# A minibinder for a bacterial TauD/TfdA-like protein

The target was a bacterial protein containing a TauD/TfdA-like domain. Its binding site combined an exposed β-strand, a neighbouring hydrophobic surface and loops rich in charged residues.

Target sequence: MSLSAHFGLDAQPLHTDGAHLRHPPEVIALHSTTPNRTPTLLWSPTERGMTPWLPEFAQVGVFTVRNGRDSFLASAAEGAHVRFDPVCMSPADDSARQTVAYFAALEPVSVEWDRPDMFLLFDNRKCLHARAAVEAGDEERQLERRTYRWETPQ

Starting binder sequence: MIFQLPSSAIRVNISDLSDEEQDKIMREMARELFEAAEKNDEASRTKENPSGSSARFRLRADRQ

Modelled complex:
Amino acid sequence: MSLSAHFGLDAQPLHTDGAHLRHPPEVIALHSTTPNRTPTLLWSPTERGMTPWLPEFAQVGVFTVRNGRDSFLASAAEGAHVRFDPVCMSPADDSARQTVAYFAALEPVSVEWDRPDMFLLFDNRKCLHARAAVEAGDEERQLERRTYRWETPQ
Amino acid sequence: MIFQLPSSAIRVNISDLSDEEQDKIMREMARELFEAAEKNDEASRTKENPSGSSARFRLRADRQ
Repeated sequence: MSLSAHFGLDAQPLHTDGAHLRHPPEVIALHSTTPNRTPTLLWSPTERGMTPWLPEFAQVGVFTVRNGRDSFLASAAEGAHVRFDPVCMSPADDSARQTVAYFAALEPVSVEWDRPDMFLLFDNRKCLHARAAVEAGDEERQLERRTYRWETPQ
Repeated sequence: MIFQLPSSAIRVNISDLSDEEQDKIMREMARELFEAAEKNDEASRTKENPSGSSARFRLRADRQ
């Protein structure tokens, strides 16, 4: 079950999309034709665009990542990339539990949907994102989501 | 920089475009983000270049 399906209109925690996949999508694009009052939250570990830093506990902490009936082990920080979804990733050690607490305490920037035909694109391997709780009057909020992947020829 | 839009994100307002033109611009911006990330990843490593060299974006739309 996707994180969006799990939380419905309630506030989402910070996460990356496709964390249950061995190869999550590289870029996420969100589009809204009409303004709405429910912001998208973004956070990135790298302020200068260099190699993302994350605390060592995020690099060594182990999560069980579930994908339907299958599972695999992964850290939230892998090389220059971040993977985190508190719905499909269960912490397996103390460092991973610290990672969960660390991400829960972050202060993301708020991206407003205050003009028509707005687009927000972000690197899904370097940013965490979330949707705030849907405000009253925004229940018909329509936000198109697209994912982009870099294909390797086979 | 301080709490501003991350450098790994682009926010833009685009109006009065056909679906096809909009899709073209979106793909270009997605490529720019991906290429910037690959440059940063190369700078952080001493070695690189996977065997697959051709890069393509495949648009996939999911609804919320």

The 64-residue binder paired a short strand with the target's strand and laid its first helix across the hydrophobic surface, with a second helix alongside. All structures and outcomes were computed, by comparing predicted interfaces, rather than measured. Each variant carried one substitution in the parent sequence, meaning the best design at that point.

## The loops and the second helix

Predicted affinity after G52P stood about level with that of the parent sequence. Gly52, in the loop between the binder's helices, had no lasting contact with the target. Proline rested against target Trp150, and binder Gln64 gained contact with target Arg145, but these additions brought no evident benefit and glycine was retained.

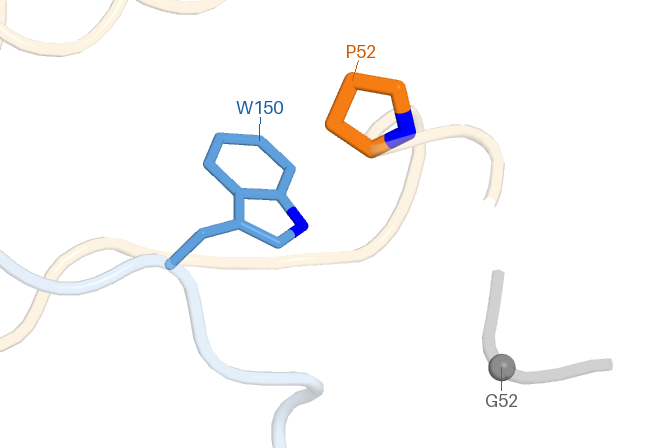
G52P beside target Trp150, with the old binder laid onto the new pose; the old side chain is gray, the new one orange and the target's residues blue. Each close-up shows one of several predicted models, with close polar atoms joined by dashes; the discussion ignores those that don't recur across predictions.

When S8F was introduced, binding was predicted to improve. Ser8, just before the binder's strand, made a backbone hydrogen bond with target Asp123. Phenylalanine kept that bond and added packing against target Thr46 and Lys126, while binder Asn40 gained a hydrogen bond to that lysine and binder Asp41 packed against target His81. The ring probably helped by covering the nonpolar parts of the threonine and lysine. S8F was carried forward.

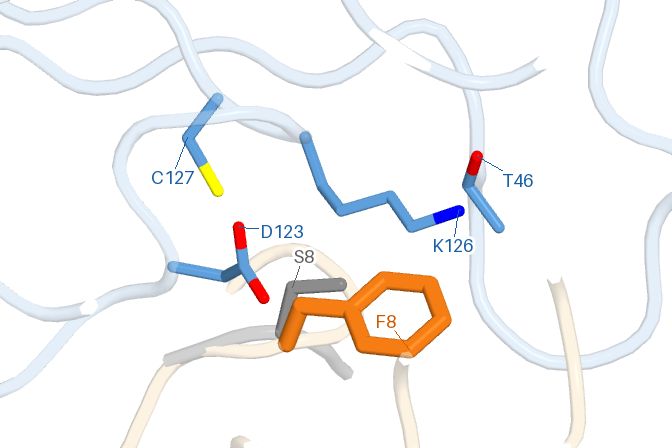
S8F with target Thr46, Asp123, Lys126 and Cys127.

What A61S did to modelled binding was leave it much as it was. Ala61, in the binder's second helix, only grazed target Arg146 and Thr147, and serine found no consistent partner. There was apparently little to lose or gain, and the parent sequence was kept.

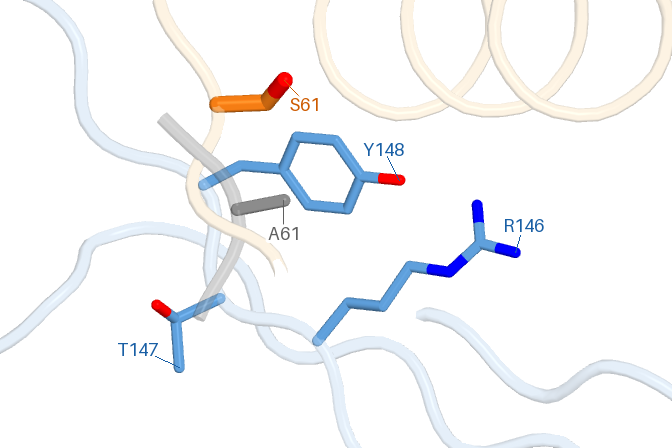
A61S with target Arg146, Thr147 and Tyr148.

## The hydrophobic surface and the end of the strand

Next came L33E, which greatly worsened predicted binding. Leu33, on the binder's first helix, lay against target Val27, Leu121 and Phe122. With glutamate the binder could not be placed reliably, so its new contacts were unknown. The likely cause was the cost of stripping water from a carboxylate to bury it among nonpolar side chains. Leucine stayed.

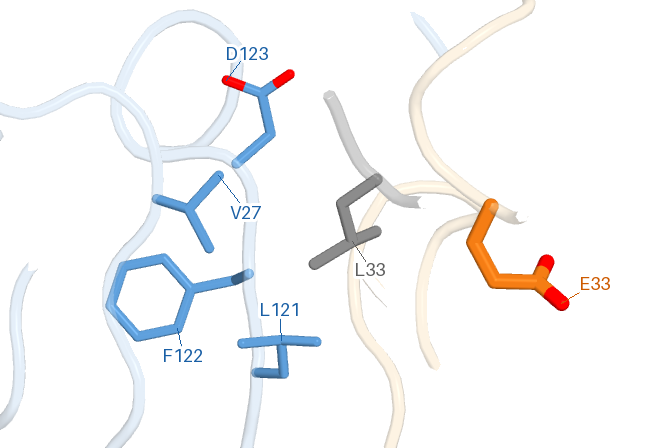
L33E with target Val27, Leu121, Phe122 and Asp123.

The computed outcome of I14L was a gain in binding. At this position just beyond the binder's strand, both isomers made a backbone hydrogen bond with target Asp117 and lay against target Phe119. The differences appeared next door: binder Asn13 now touched target Met118, and binder Ser15 hydrogen-bonded to the backbone of target Pro116. Moving the side chain's branch away from the backbone may have let the loop settle closer. I14L joined S8F in the parent sequence.

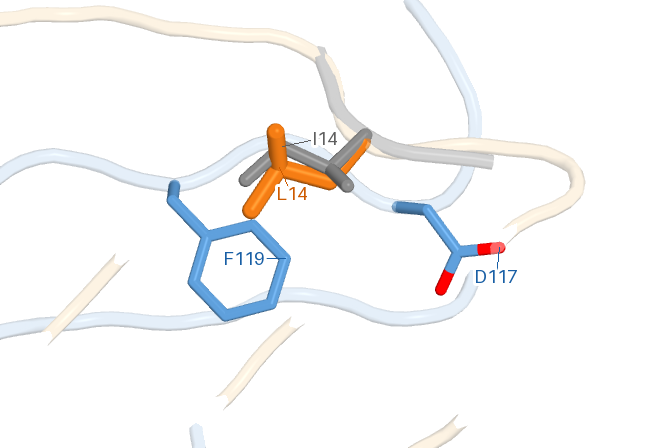
I14L with target Asp117 and Phe119.

The predicted effect of F34I was that binding became weaker. Phe34, on the binder's first helix, contacted target Glu26 and Trp150. Isoleucine kept both and reached target Val27, but binder Arg31 lost contact with target Trp150, and binder Asn40 and Asp41 lost their hydrogen bonds to target Lys126 and His81, respectively. Exchanging a flat ring for a branched side chain may have shifted the helix, and the variant was dropped.

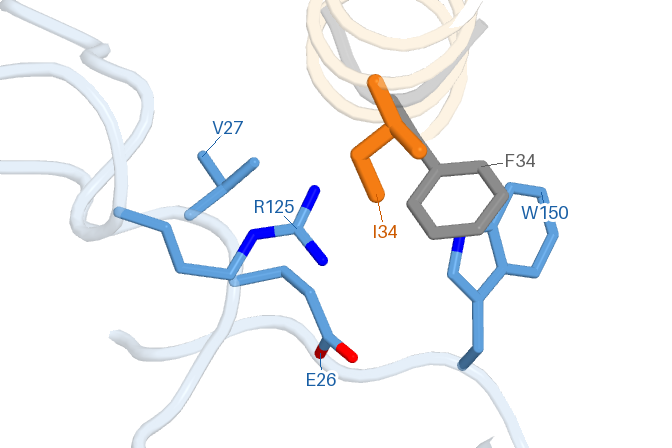
F34I with target Glu26, Val27, Arg125 and Trp150.

## The first helix and the amino-terminal loop

Predicted affinity after D41T stood far below that of the parent sequence. Asp41, late in the binder's first helix, packed against and hydrogen-bonded to target His81 and formed a salt bridge with target Lys126. Threonine touched target Ala80 and offered the lysine only a neutral hydrogen bond. Farther away, binder Asp23 lost its salt bridge with target Arg146, and binder Arg31 left target Trp150. New contacts with target Arg149, Trp150 and Glu151 did not compensate, suggesting that the charge pairs mattered more. Aspartate was retained.

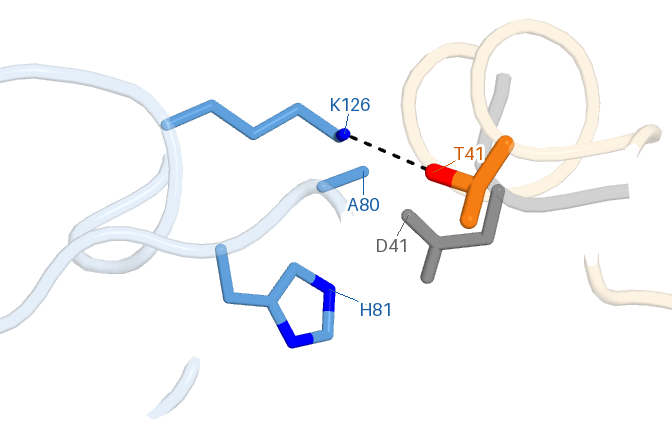
D41T with target Ala80, His81 and Lys126.

When Q4V was introduced, binding was predicted to weaken sharply. Gln4, in the binder's amino-terminal loop, only brushed target Arg48 and Val109, and valine made no stable contact. The hydrogen bond from binder Asn40 to target Lys126 also disappeared, but these small changes did not explain so large a loss. The variant was discarded.

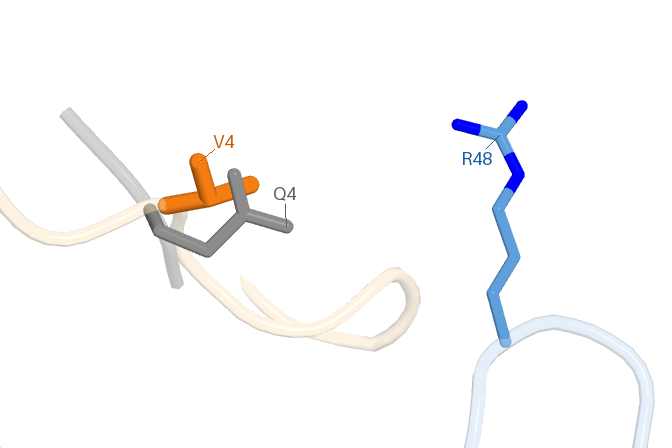
Q4V with target Arg48.

What L33D did to modelled binding was weaken it severely. Like glutamate, aspartate gave no trustworthy placement of the binder, whereas leucine had nested among target Val27, Leu121 and Phe122. Similar results with two acids of different length suggested that the trouble lay in putting charge on this hydrophobic patch. Leucine again stayed.

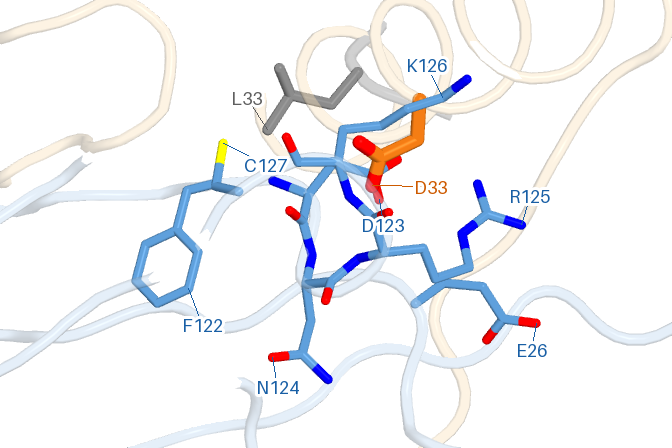
L33D laid onto the earlier design's pose, with target Glu26 and the stretch from Phe122 to Cys127.

Then came L5M, which tended to leave predicted binding alone. Leu5, in the binder's amino-terminal loop, lay at the edge of contact with target Val111 and Leu120. Methionine settled on that valine and binder Arg58 reached target Pro153, but binder Ser15 lost its hydrogen bond to target Pro116. The changes may have cancelled out, and the substitution was not adopted.

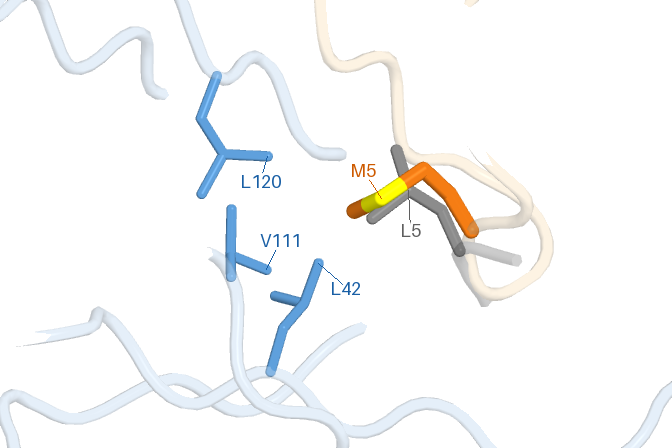
L5M with target Leu42, Val111 and Leu120.

## The loop after the strand and the helix ends

The computed outcome of L14R was a large loss of binding. Binder Leu14 had combined packing against target Phe119 with a backbone hydrogen bond to target Asp117; with arginine, no dependable complex emerged. Since both isoleucine and leucine had supported these contacts, the position seemed to need a compact hydrophobic group rather than a long, charged one. Leucine was kept.

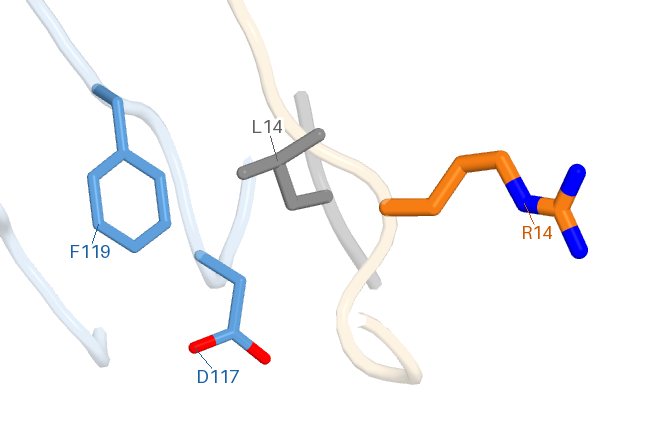
L14R laid onto the earlier design's pose, with target Asp117 and Phe119.

The expected effect of S44T was that binding became stronger. In the parent sequence, Ser44 near the end of the binder's first helix only skimmed target Thr51, Pro52 and Ala80. Threonine packed against that alanine, plausibly through its extra methyl group. Elsewhere, contact with target Trp150 passed from binder Arg31 to Ala30, so a small adjustment of the helix may have contributed. S44T was carried forward.

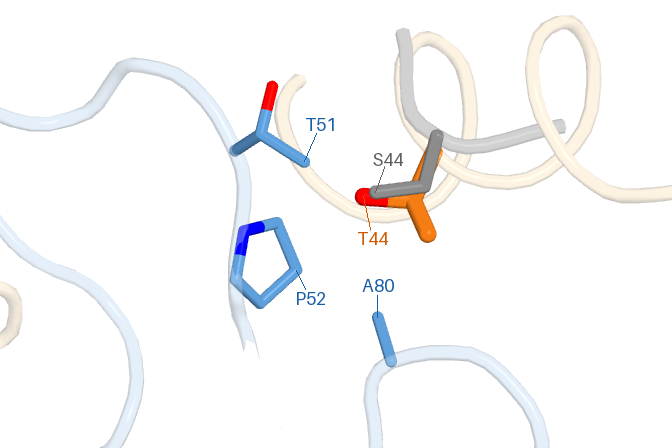
S44T with target Thr51, Pro52 and Ala80.

Predicted affinity after D62E stood below that of the parent sequence. Asp62, in the binder's second helix, had paired with target Arg145 in the starting design but by now had no regular partner. Glutamate made only glancing contact with target Arg145 and Arg146. Binder Phe8 gained contact with target Arg48, and target Trp150 switched back from binder Ala30 to Arg31. These shifts gave no clear reason for the loss, and aspartate was retained.

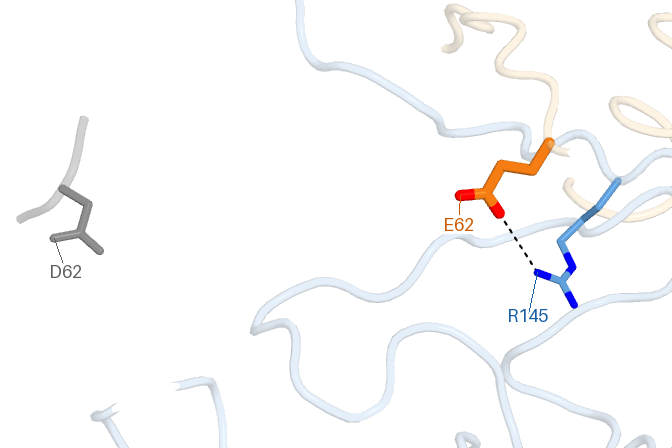
D62E with target Arg145, the old binder laid onto the new pose.

## The rim of the interface

When D41E was introduced, binding was predicted to weaken. Like binder Asp41, glutamate hydrogen-bonded to target His81 and formed a salt bridge with target Lys126, but its packing moved from the histidine to target Ala80. Binder Ala30 also lost contact with target Trp150. Taken with the larger loss for threonine, this suggested that both the charge and the short reach of aspartate counted, and it stayed in place.

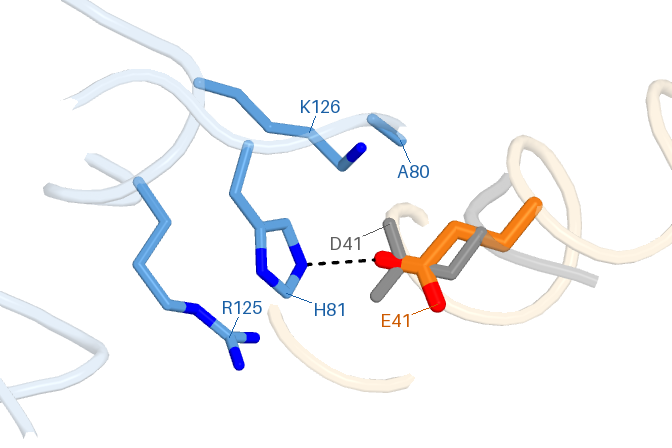
D41E with target Ala80, His81, Arg125 and Lys126.

What S15T did to modelled binding was leave it essentially unchanged. Ser15, in the loop after the binder's strand, hydrogen-bonded to the backbone of target Pro116. Threonine only lightly touched target Pro116 and Asp117, and binder Asn13 lost its packing against target Met118. These contacts therefore seemed dispensable, which cast doubt on them as the whole explanation for I14L. Serine was kept.

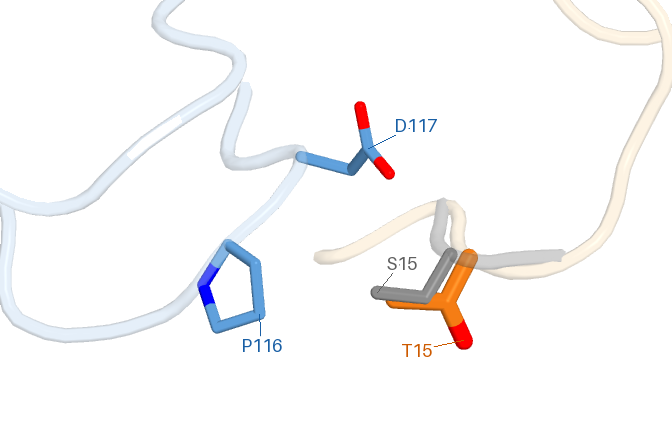
S15T with target Pro116 and Asp117.

Another variant carried R31F, which tended to worsen predicted binding. Arg31, on the binder's first helix, had only marginal contact with target Trp150, whereas phenylalanine packed against it. Binder Pro6, however, lost contact with target Trp43. The new aromatic pairing may have disturbed the fit elsewhere, although the contacts did not establish this. The substitution was rejected.

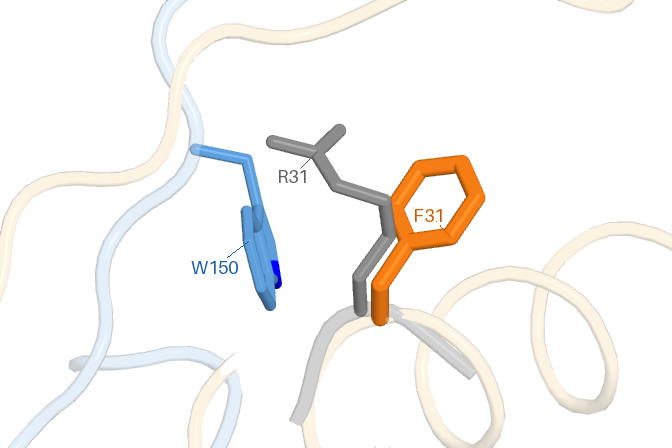
R31F with target Trp150.

## The interface as a whole

The best design combined S8F, I14L and S44T. It had a confidently modelled interface and was predicted to bind far better than the starting design.

Final binder sequence: MIFQLPSFAIRVNLSDLSDEEQDKIMREMARELFEAAEKNDEATRTKENPSGSSARFRLRADRQ

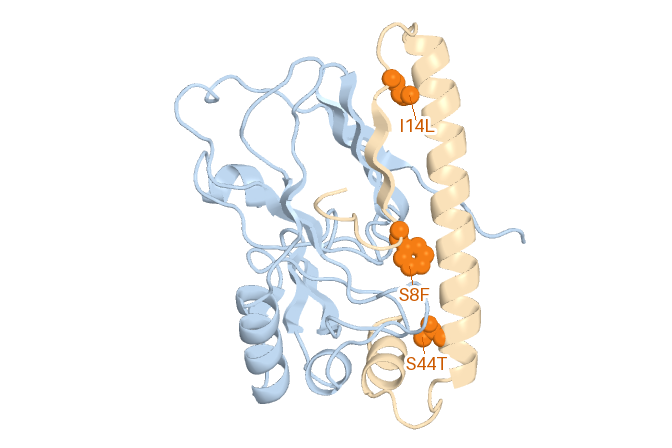
The whole final complex, with the target pale blue, the binder pale orange and the side chains that differ from the start as orange spheres.

The predictions favored a binder whose backbone, at positions 8, 10, 12 and 14, paired with target Asp123, Leu121, Phe119 and Asp117. Hydrophobic side chains suited both ends of this segment: phenylalanine at 8 against target Thr46 and Lys126, and leucine at 14 against target Phe119.

Along the binder's first helix, they favored leucine at 33 for the patch formed by target Val27, Leu121 and Phe122, and an aromatic ring at 34 beside target Trp150. Farther along, they preferred a short acid at 41 for target His81 and Lys126, and threonine at 44 against target Ala80.

They disfavored an acid at binder position 33, arginine at 14, and a neutral or longer replacement for binder Asp41. Binder Gln4, Arg31 and Asp62 also fared better than their tested replacements despite making little contact, so a loosely engaged position was not necessarily free to change.